A binder for this site on the anti-sigma factor antagonist of an Armatimonadota bacterium faced a mixed surface. The target's helices set nonpolar side chains, which favor burial, among polar ones, which need water or a hydrogen-bond partner.

Target sequence: MSVSENEEIFTTWTSDVQGTNASIVYLCGELDASSAPSFLADVQEVISRHRDIVMDVHLLSYVDSTGVAAILSIRNALREFGKNLYLAGCHGLLTKILNTIHASDDLICFDDADQAIAALRSTDKATSL

Starting minibinder, 63 residues: MPKEDEEELTRLLIRFVELAVRYGNIVLAAPRMDPEEVRRRLSETGAEMMEVAGKMRAIEAAN

Structure prediction before any mutation:
Amino acid sequence: MSVSENEEIFTTWTSDVQGTNASIVYLCGELDASSAPSFLADVQEVISRHRDIVMDVHLLSYVDSTGVAAILSIRNALREFGKNLYLAGCHGLLTKILNTIHASDDLICFDDADQAIAALRSTDKATSL
Amino acid sequence: MPKEDEEELTRLLIRFVELAVRYGNIVLAAPRMDPEEVRRRLSETGAEMMEVAGKMRAIEAAN
Repeated sequence: MSVSENEEIFTTWTSDVQGTNASIVYLCGELDASSAPSFLADVQEVISRHRDIVMDVHLLSYVDSTGVAAILSIRNALREFGKNLYLAGCHGLLTKILNTIHASDDLICFDDADQAIAALRSTDKATSL
Repeated sequence: MPKEDEEELTRLLIRFVELAVRYGNIVLAAPRMDPEEVRRRLSETGAEMMEVAGKMRAIEAAN
């Protein structure tokens, strides 16, 4: 009888950013064909808040083309409400896939979530919230 | 891998991502759509995704 290693669990969690019109969604684990459907289902509630989203991806251990497509779908859904998707902590495979499919101009990626938030505050008229 | 096959794999990857984005767009819009239309469009798009993935696997297997 062979025993496989436990599969990594893909998880997300969300925080609203005080004093901004933005939410942060943190991603952890592997975003691929098996996890993308539940990712999209989970994020629908966050999208319904009609805020910009910073997606922090520094804890993603793996992403494939299906995972990238899910991220782009979220960007598309936000655009319907006049809102933007920003990334933070992009690395390796995510950057490579975005370049290969010619989508790297579509998504701004900051070094980390703090820098993304700072940029949103400095360019956003929402400072009067 | 031959240059033509690398170029074809890139074209197929781009097409696959386009279809997967369409699929995700439908999933995210589903609460505002007719449930039967959602099921039909997801089935059609999923079938196209499987076809493109099959072509990519065939090229990889040939090399």

The binder met the target through its first helix and the following loop. All structures and effects described here were predicted by a model, and none was checked at the bench. Each round edited the baseline, the best design up to that point.

## Round 1: F16->S, P31->N

Binder F16 rested against target S65, and P31, in the loop, against target Q44. Together, F16->S and P31->N were predicted to weaken binding. S16 only grazed S65 and N31 found no lasting partner, so either loss could have been responsible.

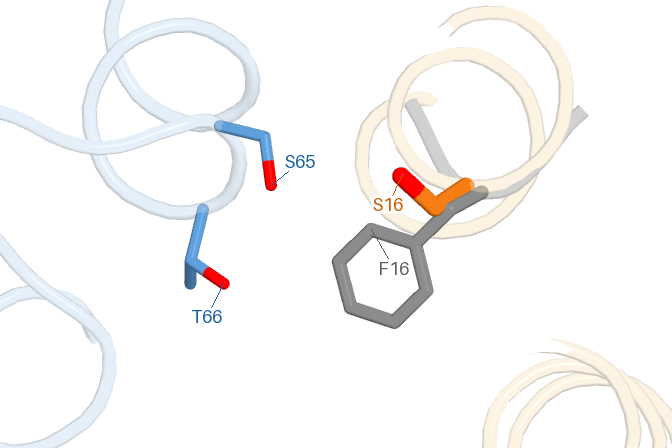
F16->S near target S65 and T66, with the old side chain gray, the new one orange and target residues blue. These views use one predicted model apiece and draw its polar contacts as dashes; some don't hold up in repeat predictions, and the text doesn't count them.

## Round 2: F16->Q, N25->R

F16->Q replaced the same ring beside target S65, while N25->R changed the binder's hydrogen-bond partner for target N76. By the model, this variant was far less likely to bind. It had no reliable pose, so contacts could not explain why.

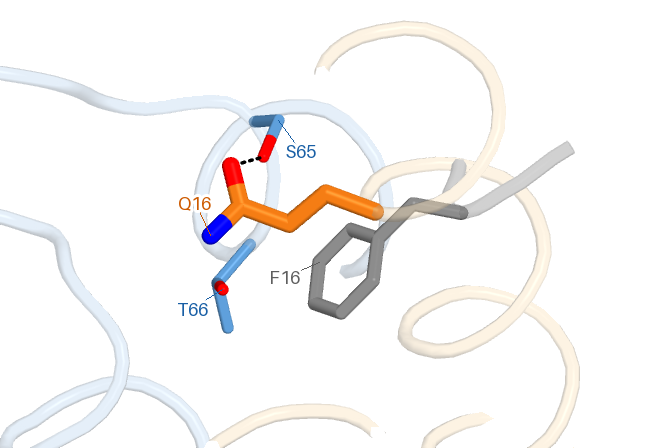
F16->Q beside target S65 and T66.

## Round 3: V17->I, N25->I

V17->I enlarged a side chain touching target S65 and I101, and N25->I removed the amide bonded to target N76. Predicted binding fell sharply. The binder could not be placed with confidence; losing the polar contact was one possible cause.

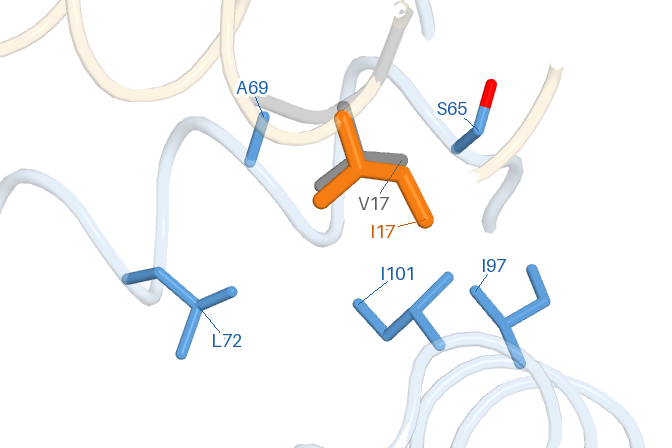
V17->I laid onto the baseline pose, with target S65, A69, L72, I97 and I101.

## Round 4: L13->F, V17->I

V17->I returned, now with L13->F, whose leucine lay against target T100 and I101. The pair was predicted to strengthen binding and became the baseline. F13 reached target S65, I97 and T100, while I17 kept valine's partners. The broader ring plausibly covered this patch better, though the round did not separate the edits.

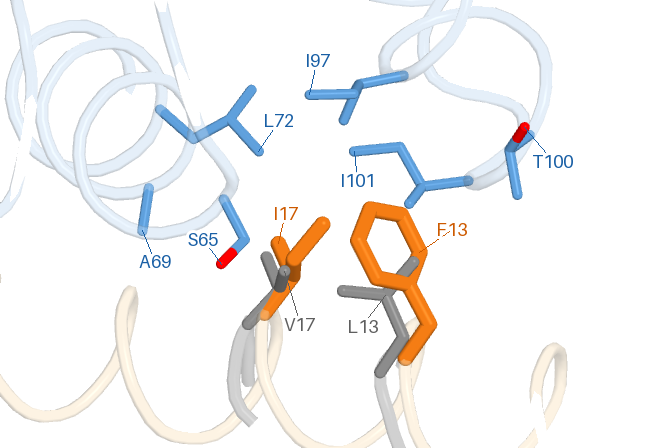
L13->F and V17->I among target S65, I97, T100 and I101.

## Round 5: F13->R, I17->V

F13->R put a charge where the ring met target S65, I97 and T100, and I17->V restored valine beside target S65 and I101. The model judged binding much less likely. V17 held those contacts but R13 made no stable ones, suggesting that arginine suited this partly nonpolar patch poorly.

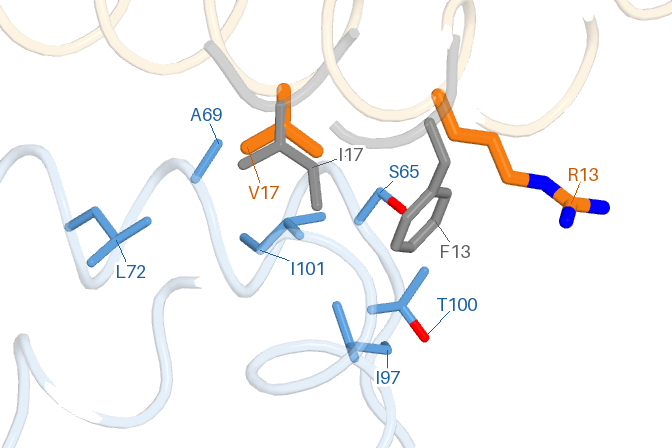
F13->R and I17->V with target S65, I97, T100 and I101.

## Round 6: G24->F

Binder G24, in the first helix, only brushed target L40 and S73. G24->F strengthened predicted binding and was carried forward. The ring settled against target A36, L40, T66, A69 and A70. Filling the space glycine had left apparently outweighed the loss of backbone hydrogen bonds from binder V21 and N25 to target S73.

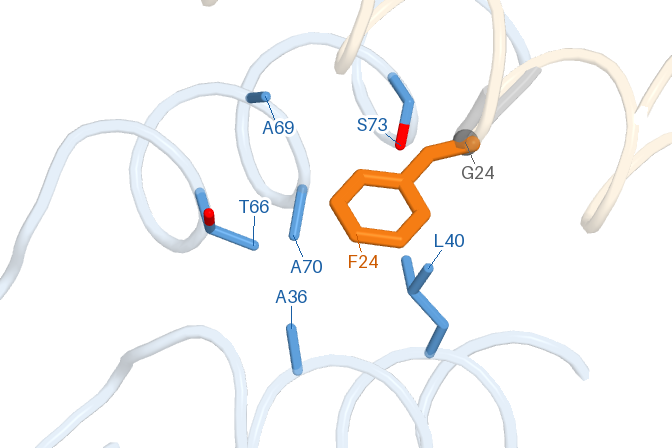
G24->F amid target A36, L40, T66, A69, A70 and S73.

## Round 7: F24->Y, N25->F

F24->Y added a hydroxyl to the ring lying by target L40 and A70, and N25->F replaced the partner of target N76. Binding was predicted to be far weaker, and no dependable pose emerged. A buried hydroxyl, a lost hydrogen bond or both might have been at fault.

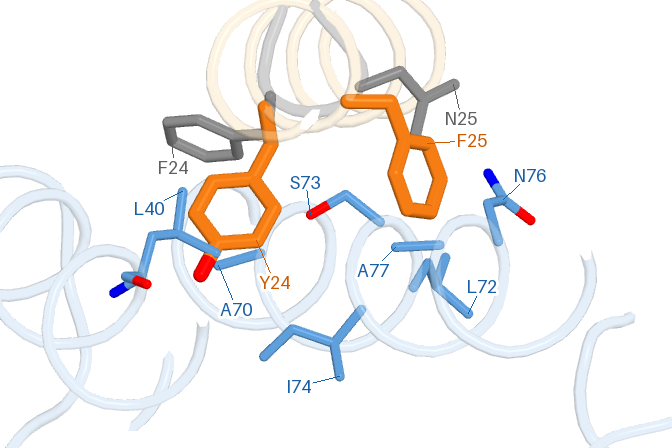
F24->Y and N25->F laid onto the baseline pose, near target L40, A70, S73 and N76.

## Round 8: N25->D, L28->K

N25->D made the partner of target N76 acidic, while L28->K replaced a leucine nestled against target L40, Q44, S73 and I74. The variant was much less likely to bind, by the model. With no trustworthy structure, this round alone could not show which new charge mattered.

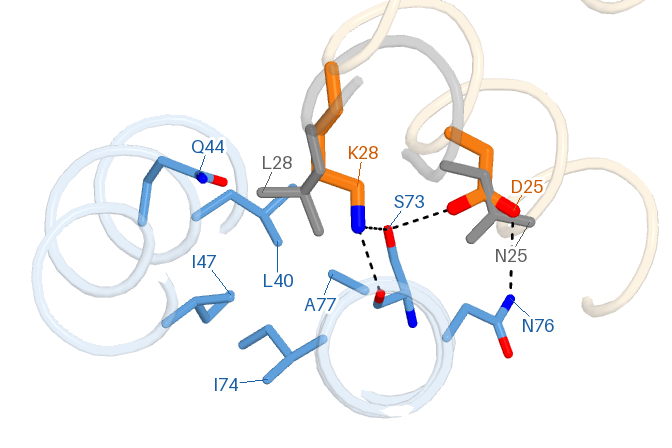
N25->D and L28->K with target L40, Q44, S73, I74 and N76.

## Round 9: I17->V

On its own, I17->V trimmed one carbon from the side chain touching target S65 and I101. Predicted binding was essentially unchanged, and the baseline kept isoleucine. V17 retained only I101, which binder F13 now also touched, perhaps in compensation.

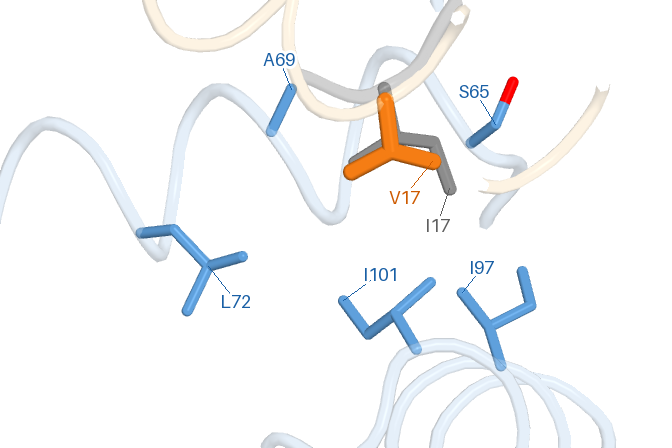
I17->V near target S65, A69, L72, I97 and I101.

## Round 10: I17->V, N25->D

I17->V, beside target S65 and I101, was combined with N25->D, at the hydrogen bond to target N76. The model rated this design more likely to bind, and both edits entered the baseline. D25 kept the hydrogen bond and also pressed against N76; V17 held both partners, and binder F13 gained target I101.

Because I17->V alone had been neutral, aspartate probably supplied the gain. That also made lysine the likelier culprit in round 8.

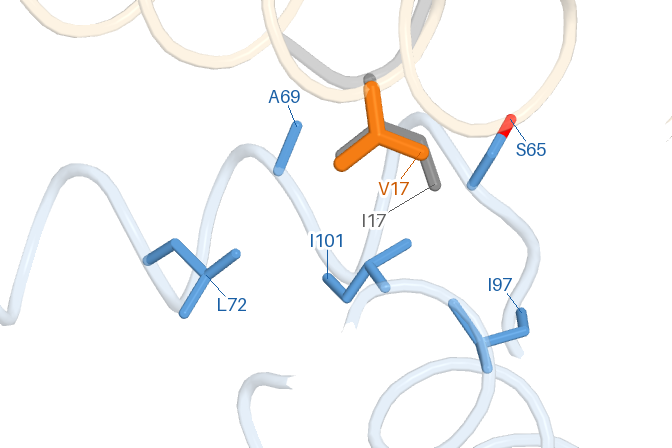
I17->V with target S65, A69, L72, I97 and I101.

## Round 11: L28->A

Binder L28 contacted target L40, Q44, S73 and I74, with a backbone hydrogen bond to Q44. L28->A was predicted to weaken binding greatly. Alanine made no persistent contact, and a new hydrogen bond from binder D25 to target S73 did not compensate. Leucine's nonpolar bulk seemed necessary to reach this surface.

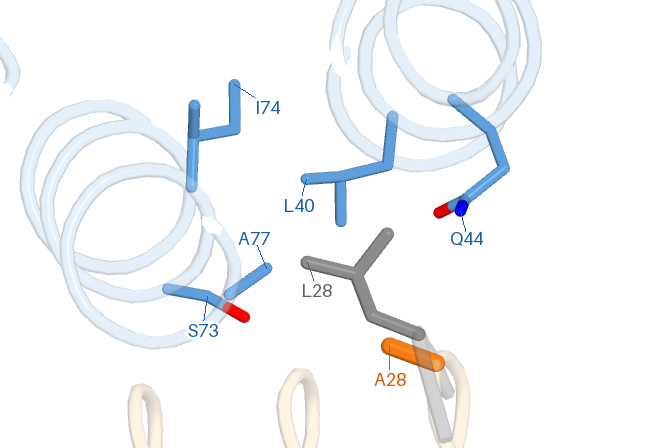
L28->A facing target L40, Q44, S73, I74 and A77.

## Round 12: F24->H

F24->H placed a smaller, polar ring where phenylalanine covered target A36, L40, T66, A69 and A70. Modelled binding weakened markedly. H24 hydrogen-bonded to the target's T66 backbone but no longer packed against A36 or T66, and binder V17 and D25 lost some packing too. One polar bond was apparently a poor trade for nonpolar coverage.

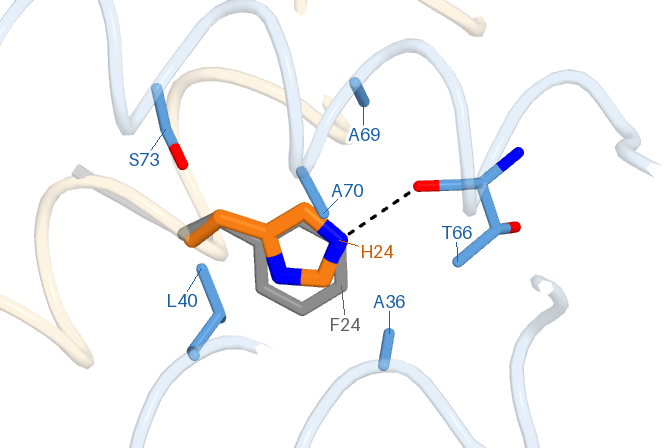
F24->H among target A36, L40, T66, A69, A70 and S73.

## Round 13: D25->A, L28->K

D25->A removed the group bonded to target N76, and L28->K put a charge in place of the leucine by target L40 and I74. Binding became far less likely in the model, which found no convincing arrangement. This fitted a need for leucine at 28, although losing aspartate may have contributed.

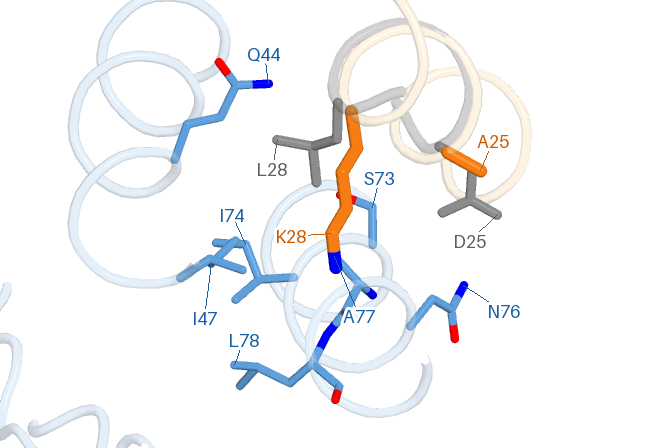
D25->A and L28->K laid onto the baseline pose, with target Q44, S73, I74 and N76.

## Round 14: V27->I

Binder V27 only skimmed target L40 and Q44. V27->I made little difference to predicted binding and was not kept. I27 still only brushed Q44, so the extra carbon probably buried little at this edge of the interface.

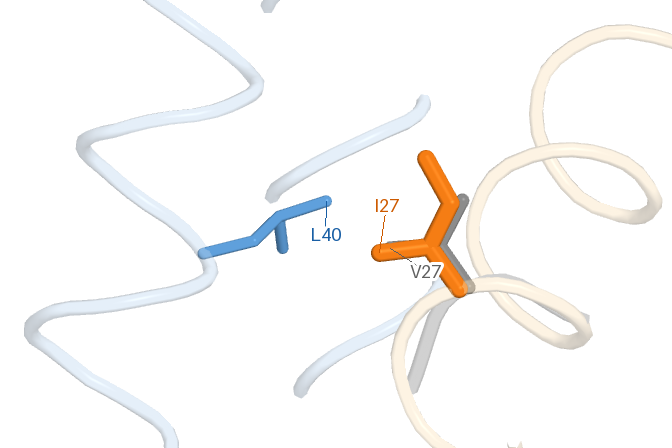
V27->I beside target L40.

## Round 15: F24->G, A29->K

F24->G removed the ring from the target patch around L40 and A69, while A29->K changed a residue with no regular target contact. The combination was predicted to weaken binding. K29 formed a salt bridge with target E80, and binder V21 and D25 gained hydrogen bonds to target S73, but G24 scarcely reached the target. The polar gains seemingly could not replace the ring.

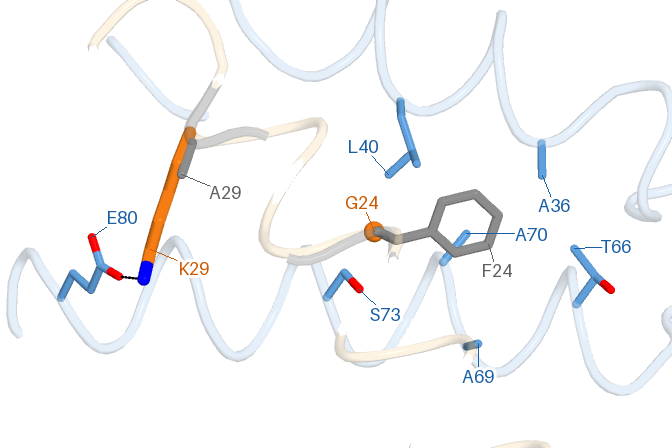
F24->G and A29->K with target A36, L40, A69, S73 and E80.

## Round 16: V21->Y

V21->Y introduced a large aromatic group where valine sat against target A69 and L72. A steep drop in predicted binding followed. No credible pose was available to inspect, but tyrosine may have been too bulky for the space between the helices.

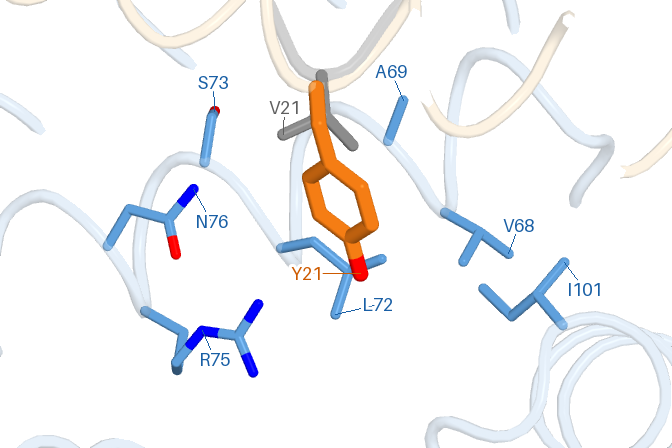
V21->Y laid onto the baseline pose, near target V68, A69, L72 and S73.

## Round 17: I14->A, D25->Q

I14->A shortened a side chain touching target I101, and D25->Q gave target N76 a longer, neutral partner. By the model, the variant was less likely to bind. Q25 kept the hydrogen bond and lay against target S73 and N76, but A14 hardly reached I101, and binder F16 lost target S65. Either reduced packing or the missing charge could have been the cause.

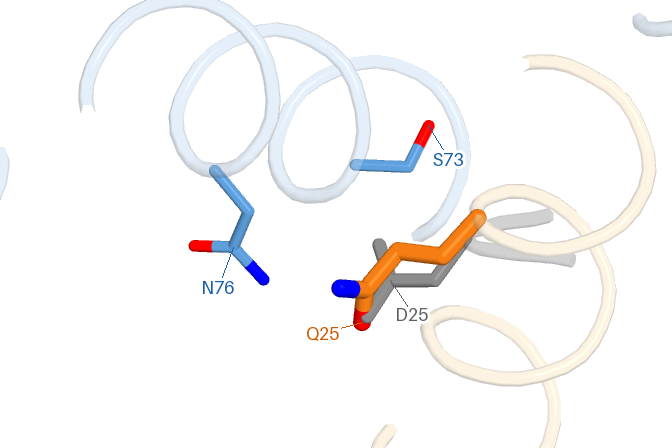
D25->Q beside target S73 and N76.

## The resulting design

The best design was the baseline from round 10, predicted to bind far better than the start. It carried L13->F, G24->F and N25->D, with position 17 back at valine.

Final sequence: MPKEDEEELTRLFIRFVELAVRYFDIVLAAPRMDPEEVRRRLSETGAEMMEVAGKMRAIEAAN

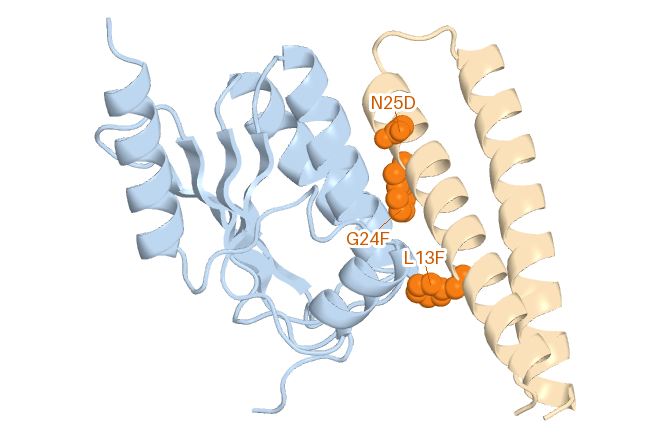
The final complex, with the target pale blue, the binder pale orange and side chains that differ from the start as orange spheres.

For this target, the predictions favored a nonpolar helical face supported by a few polar contacts. The clearest needs were binder F24, over the target patch of A36, L40, T66, A69 and A70, and binder L28, against target L40, Q44, S73 and I74. Binder F13, I14 and F16 covered the target region around S65 and I101, though each was only edited in a pair. Valine or isoleucine served at binder position 17, and compact valine at 21. Aspartate at 25 was the preferred partner for target N76, while binder R32, never edited, formed a salt bridge with target E80.

The predictions argued against shrinking positions 24 or 28, making them polar, or putting tyrosine at 21. Paired edits also cautioned against arginine at 13, small or polar residues at 16, and nonpolar residues or arginine at 25. Extra hydrogen bonds and salt bridges did not make up for lost nonpolar packing.